# Recognizing a mixed surface on an OmpR/PhoB-type domain

A surface that mingles charged and nonpolar groups poses a chemical dilemma: a binder gains by covering the nonpolar parts, but pays for any charge it buries without a partner. The site studied here, on an OmpR/PhoB-type domain-containing protein from Eubacteriales, set tryptophan, methionine and proline among arginine, lysine and glutamate. All structures and changes in binding described below were computed by a model, not measured.

Target sequence: MRVNLSNSSLQNRYFQEQEEVIQMSGMNEHLLNFKGLMIDEVQRVIIRENQEIELTYTEFEILKLFAKHPGIVFSKEQIYDIVWKESYSGDYNIVMSHIRNIREKIEDNPSKPSYIQTVWGVGYRFNKNLIA

Starting minibinder: NLEEAIEDFEEALEKFNKYREEFEEALERYRRNPGDRGAKRQLDIALMNLMEAAYRLEAAARRLERAIRQQ

A model of the two together, with the target as the first chain:
Amino acid sequence: MRVNLSNSSLQNRYFQEQEEVIQMSGMNEHLLNFKGLMIDEVQRVIIRENQEIELTYTEFEILKLFAKHPGIVFSKEQIYDIVWKESYSGDYNIVMSHIRNIREKIEDNPSKPSYIQTVWGVGYRFNKNLIA
Amino acid sequence: NLEEAIEDFEEALEKFNKYREEFEEALERYRRNPGDRGAKRQLDIALMNLMEAAYRLEAAARRLERAIRQQ
């Protein structure tokens, strides 16, 4: 308990004020907050309902791309070009496979995904209605 | 629960059947005119949709299996 330390009221107030400052500073642009999901771009940490989720390097880059552009539709070719930093080779499975793996890790029901949505015939987008 | 898992599976199956039919139409169009860039593009799109629907159906089936096992 630093809130519990020598129990001076001044020390307790100091810690409360520091906690408030930390909460406000946590509003910086490297934290992406959504309903039930938080992404820390610097520490590469993903919290899903108070549980840390581990993604591979590529899975994290894909999720980050979507989370930084909620509502924007990306085709599989665009995702490949941005994340792999090279021209799309026509391998239809690689991008879809990574989206599938991400959904298995962050969606409550991967058959009805709420975070990374499919825009049928076009591509994928991050659900902008989940912005916290 | 089991009832929700059944409904989710039925919905995923309906979507799979929709995109299977669209794939079959796109494949037929492509076979009639293989040099048509539009036919090839339509086939590529239809296959992508079918693969997505197949994955969702598999995911729904796994949830249904778990729900049945818990009876």

The binder had 71 residues, so all higher residue numbers below belong to the target. Its second helix supplied most contacts, running from the target's Trp120–Gly121 loop, past the helix bearing Met96, Arg100 and Arg103, to the loop around Pro110. Its first helix reached Lys112 and Trp120. Each mutant was compared with the parent, meaning the best design up to that point.

## 1. I45L+N49L

I45L+N49L was computed to be strongly unfavorable. In the parent, Ile45 had rested against the target's Gly121, while Asn49 lay on Trp120 and hydrogen-bonded to the Gly121 backbone. The mutant could not be placed reliably. A leucine side chain cannot form that bond, a plausible cost, although the change at 45 may also have mattered.

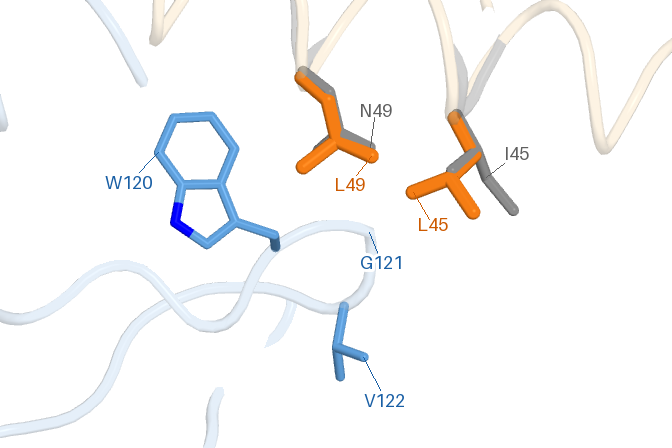
I45L+N49L overlaid on the parent's pose near Trp120, Gly121 and Val122, with old side chains gray, new ones orange and target residues blue. In every panel, a dashed line is a polar contact in that particular model; a bond that most other predictions lack is treated as absent in the text.

## 2. D44Y+R62M

D44Y+R62M scored far below the parent and had no dependable binding geometry. The binder's Asp44 had made no steady contact, whereas Arg62 had formed a salt bridge with the target's Glu104. Either losing that ion pair or adding a bulky ring at 44 could have been responsible.

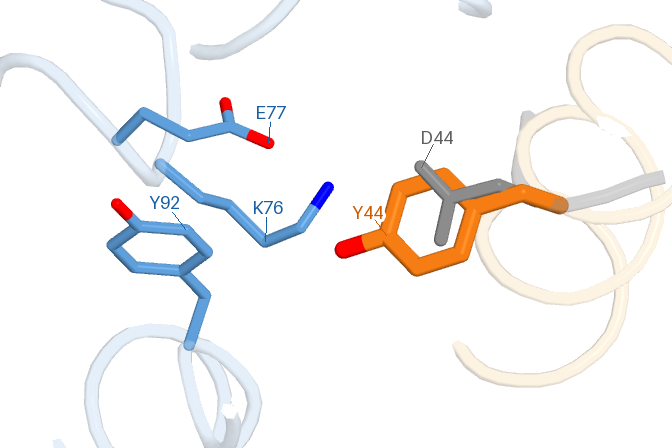
D44Y beside the target's Lys76, Glu77 and Tyr92.

## 3. N49I+A60H

N49I+A60H gave a much poorer predicted binder, whose position on the target was uncertain. Isoleucine, like leucine, could not reproduce Asn49's hydrogen bond to Gly121. Ala60 had only grazed the target's Ser111, however, and the larger histidine may have caused trouble of its own.

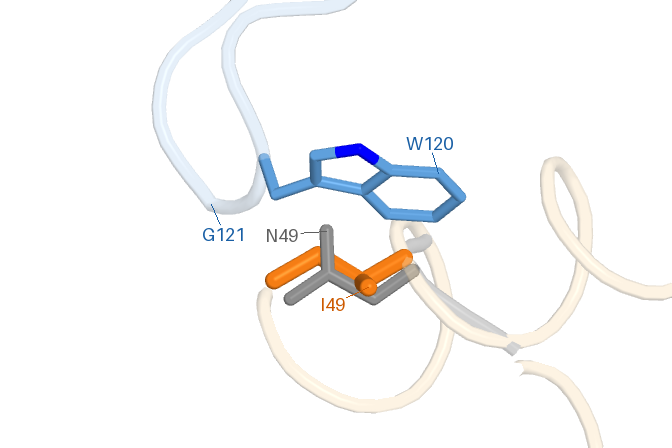
N49I superimposed on the parent's pose, with Trp120 and Gly121.

## 4. R63L

R63L raised the predicted affinity, and this mutant became the parent. Arg63, late in the second helix, had packed against the target's Asn109 without forming a salt bridge, and leucine kept that contact. The position apparently needed only a hydrocarbon surface, which leucine offered without an unpaired charge.

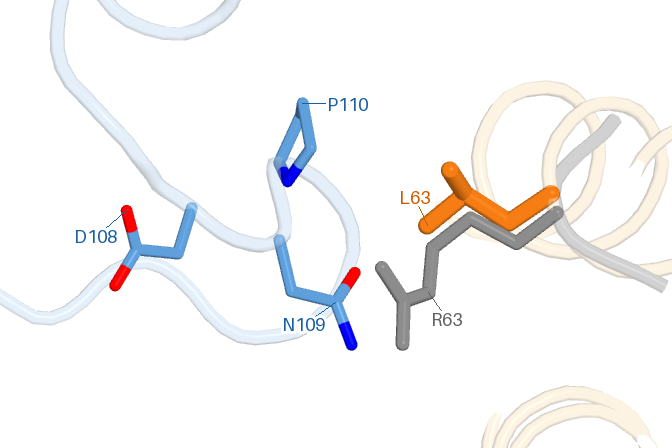
R63L next to the target's Asp108, Asn109 and Pro110.

## 5. E52H

With E52H, predicted affinity was far lower. The binder's Glu52 had formed a salt bridge with Arg103, hydrogen-bonded to Thr118, and packed against both Thr118 and Trp120. No convincing complex emerged with histidine, which is shorter and lacks the negative charge. As this mutation was made alone, it pointed directly to the importance of the glutamate.

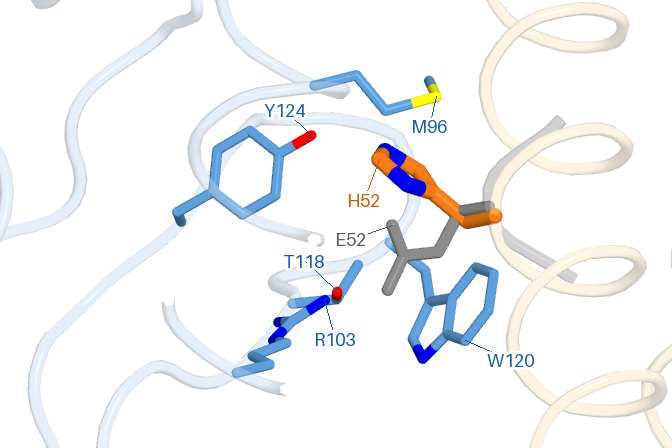
E52H among Met96, Arg103, Thr118, Trp120 and Tyr124.

## 6. M48Q+E52Q

M48Q+E52Q also scored far below the parent, with no well-defined pose. Glutamine at 52 preserved glutamate's shape but not the charge that paired with Arg103. At 48 it put a polar amide where methionine had lain against the target's Lys76 and Met96. Both changes plausibly hurt, and their effects could not be separated.

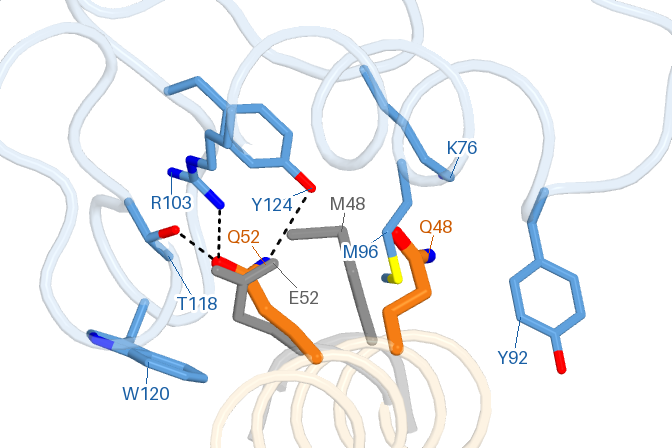
M48Q+E52Q with surrounding target residues, including Lys76, Met96, Arg103 and Thr118.

## 7. K15R+M48F

K15R+M48F was a much better predicted binder, and both mutations were carried forward. Arg15, in the first helix, packed on Trp120 as lysine had. Phe48 gave up methionine's contact with Lys76, kept Met96, and reached Gly121, Gly123 and Tyr124. Nearby, the binder's Met51 gained contact with Asn93, and Glu52 now packed against Tyr124 and hydrogen-bonded to it.

Glycines leave the backbone exposed, so a flat ring can settle closely over them. That made Phe48 the likelier source of the gain, although neither mutation was tested alone.

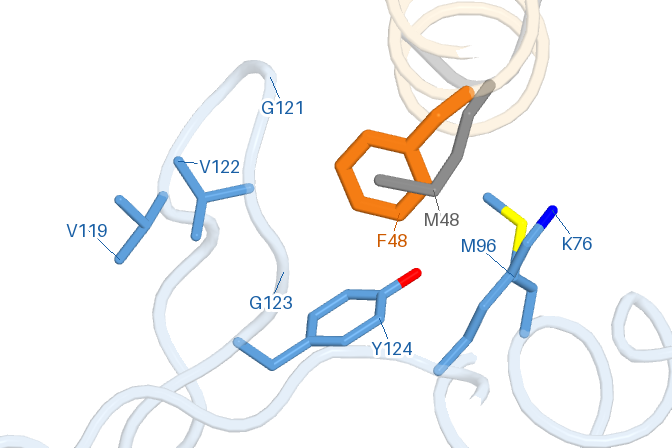
M48F amid target residues including Lys76, Met96, Gly121, Gly123 and Tyr124.

## 8. Y55K

Y55K was computed to be highly unfavorable, and the model found no trustworthy placement for it. The binder's Tyr55 had covered Met96 and Arg100. Lysine removed the broad aromatic face and would have brought a positive charge toward Arg100 and Arg103, probably a poor exchange on both grounds.

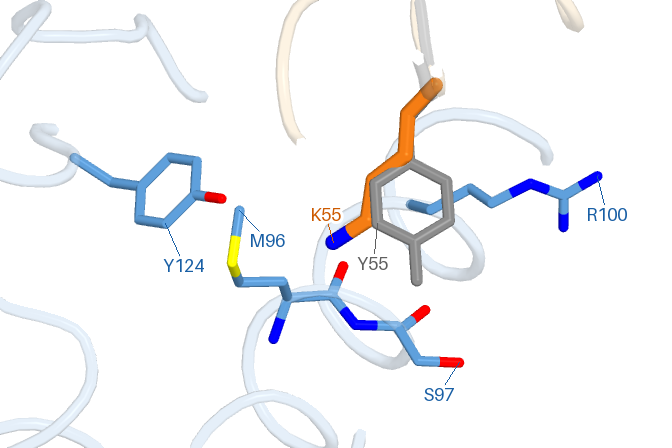
Y55K laid onto the parent's pose near Met96, Ser97, Arg100 and Tyr124.

## 9. Y55W+A59V

Y55W+A59V scored about level with the parent, which was retained. Trp55 left Met96 but kept Arg100 and extended to Arg103, Glu104 and Pro110; Val59 touched Pro110 and Ser111 as alanine had. Meanwhile Met51 lost Asn93, Glu52 stopped packing on Tyr124, and a salt bridge from the binder's Glu58 to Arg100 disappeared. Gains and losses seemingly cancelled.

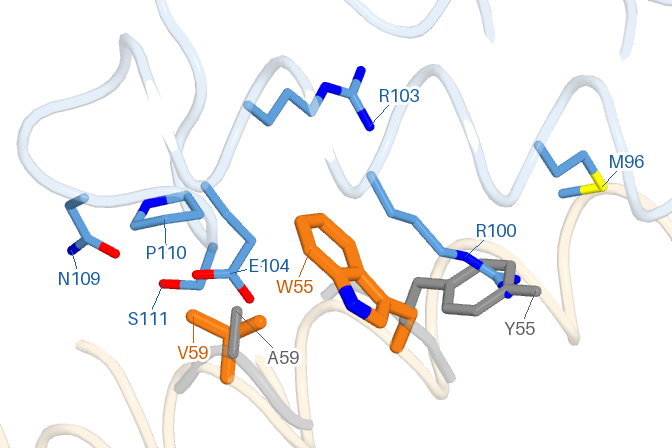
Y55W+A59V facing target residues that include Arg100, Arg103, Glu104, Pro110 and Ser111.

## 10. E52L+A53L

For E52L+A53L, predicted affinity fell steeply and the docking became unreliable. Leucine at 52 could offer nothing polar to Arg103, Thr118 or Tyr124, all partners of the glutamate. The binder's Ala53 already touched Trp120, so a larger side chain there may have added crowding.

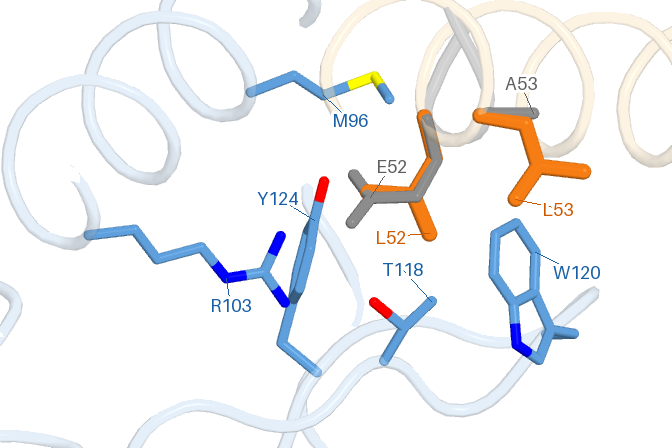
E52L+A53L overlaid on the parent's pose, with Met96, Arg103, Thr118, Trp120 and Tyr124.

## 11. R15G+A59R

R15G+A59R was a far poorer predicted binder. Arg59 gained a salt bridge with the target's Glu104 and kept alanine's contact with Ser111, but not with Pro110. Gly15 no longer reached Trp120, and glycine also tends to destabilize helices. Elsewhere, packing of Met51 on Asn93 and of Glu52 on Tyr124 was lost, as was the Glu58–Arg100 pair. The new salt bridge evidently did not compensate.

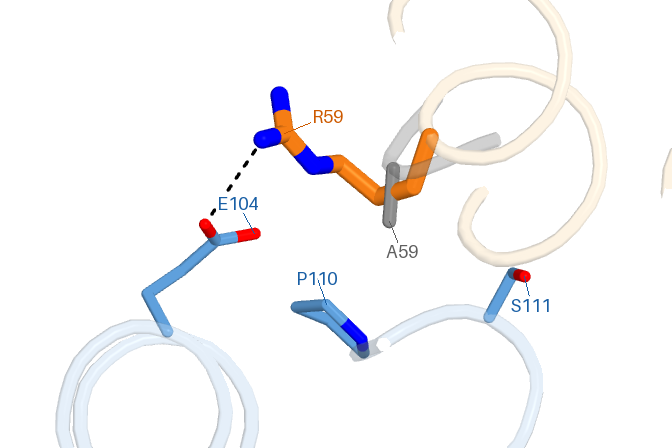
A59R beside the target's Glu104, Pro110 and Ser111.

## 12. F48W+N49M

F48W+N49M scored well below the parent, a large drop that left its orientation unresolved. Tryptophan may have been too large for the space Phe48 filled among Met96, Gly121, Gly123 and Tyr124. Methionine also removed Asn49's hydrogen bond to the target backbone, so ring size alone could not be blamed.

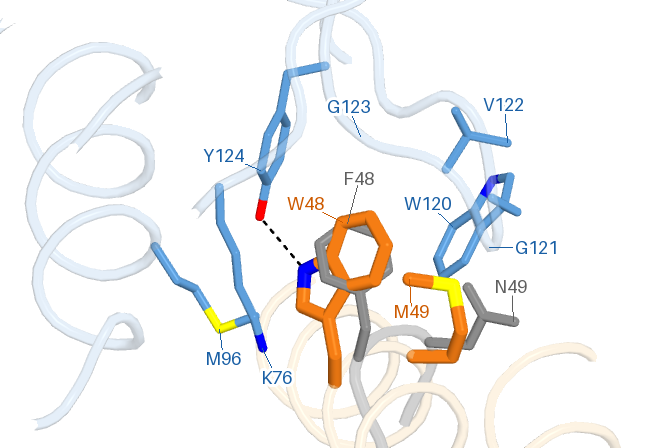
F48W+N49M with target residues including Met96, Trp120, Gly121, Gly123 and Tyr124.

## 13. E52I+A53L

E52I+A53L was computed to be very unfavorable, again without a credible pose. Isoleucine was no more able than leucine to pair with Arg103 or bond to Thr118 and Tyr124. Because Leu53 accompanied both substitutions, its own effect beside Trp120 remained unknown.

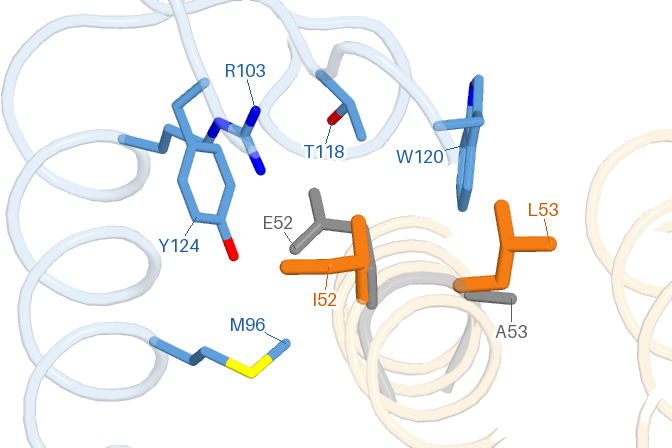
E52I+A53L superimposed on the parent's pose near Met96, Arg103, Thr118, Trp120 and Tyr124.

## 14. E11M+F48L

E11M+F48L had much lower predicted affinity. Met11 made no lasting contact where glutamate had formed a salt bridge with the target's Lys112. Leu48 touched Lys76 and Met96, as methionine once had, and missed both glycines and Tyr124. The Met51–Asn93 and Glu52–Tyr124 contacts that had arrived with phenylalanine vanished too. This reversal supported a role for the ring, though the lost ion pair may have shared the cost.

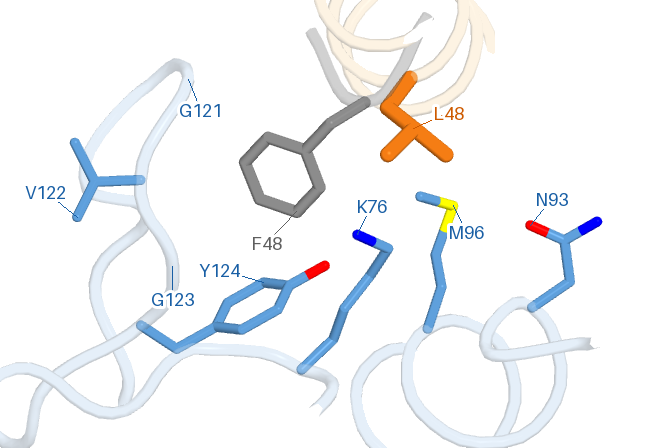
F48L among target residues including Lys76, Met96, Gly121, Gly123 and Tyr124.

## 15. M51R

M51R alone scored far below the parent, and no reliable arrangement was found. The binder's Met51 had nestled against Asn93 and Met96. Arginine's strongly hydrated, charged tip was presumably ill suited to close packing against the target's methionine.

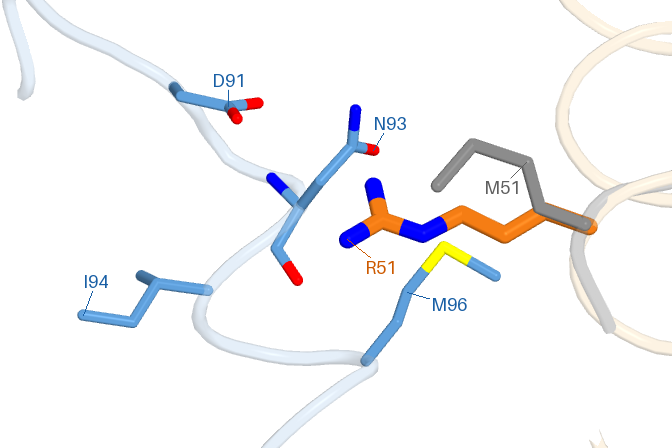
M51R laid onto the parent's pose beside Asp91, Asn93, Ile94 and Met96.

## 16. N49Y+R62N

N49Y+R62N made a much poorer predicted binder. Tyr49 packed on Thr118, Trp120 and Gly121, and its backbone hydrogen-bond partner was Gly123 rather than Gly121. Phe48 exchanged both glycines for Lys76, and Glu52 stopped packing on Thr118, suggesting that tyrosine had displaced its neighbors. Asn62 lost touch with the target, relieving arginine's proximity to Arg100 but forfeiting its salt bridge with Glu104.

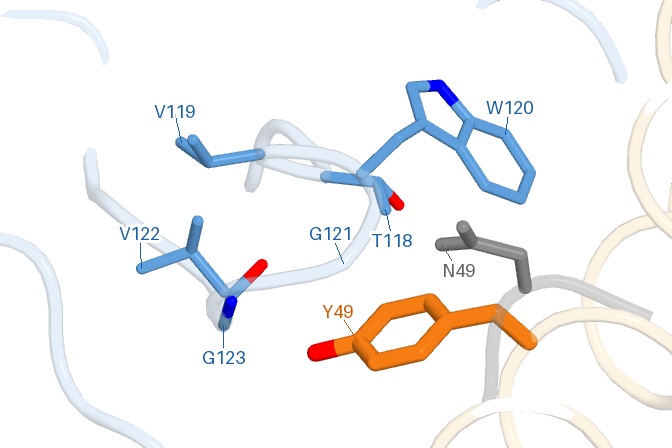
N49Y against the target segment from Thr118 to Gly123.

## 17. E24D+R56L

E24D+R56L scored above the parent, and both mutations were kept. Position 24, in the first helix, had no steady target contact before or after. Arg56 had hydrogen-bonded to Thr118 but sat close to the like-charged Arg103. Leu56 gave up that bond, retained Ser111 and Pro113, and added packing on Trp120. Less repulsion and more nonpolar contact probably explained the gain, although a contribution from Asp24 could not be excluded.

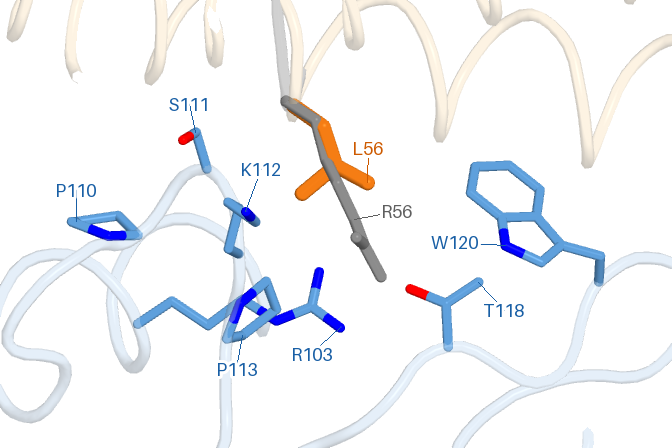
R56L with nearby target residues, including Arg103, Ser111, Pro113, Thr118 and Trp120.

## The resulting design

The best design overall carried K15R+E24D+M48F+R56L+R63L. It scored far above the starting binder, and its interface was predicted with confidence.

Final sequence: NLEEAIEDFEEALERFNKYREEFDEALERYRRNPGDRGAKRQLDIALFNLMEAAYLLEAAARLLERAIRQQ

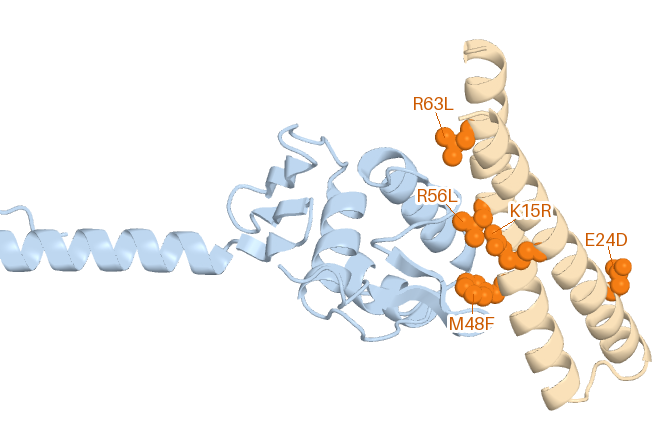
The final complex, with the target pale blue, the binder pale orange and side chains that differ from the start shown as orange spheres.

## What the target asks of a binder

The predictions favored a polar anchor surrounded by closely fitted packing. The anchor was the binder's Glu52, paired with the target's Arg103 and hydrogen-bonded to Thr118 and Tyr124; every mutant that replaced it scored far lower. Around it they favored phenylalanine at 48 over the glycines and Tyr124, methionine at 51 against Met96, and an aromatic ring at 55 on Arg100. Asn49 appeared to suit the Gly121 backbone, though it was only ever replaced alongside another residue.

Toward the Asn109–Pro113 loop, the model preferred leucine at 63 and probably at 56, with a small residue at 59. The target's Trp120 was covered by Arg15, Tyr19, Asn49, Glu52, Ala53 and Leu56. At the rim, Asp8 and Glu11 paired with Lys112, and Glu58 with Arg100.

The changes to avoid, by these predictions, were positive charge at 51 or 55, loss of the carboxylate at 52 and, less certainly, extra bulk at 49 or 53. New contacts were not enough when they came at the expense of established ones.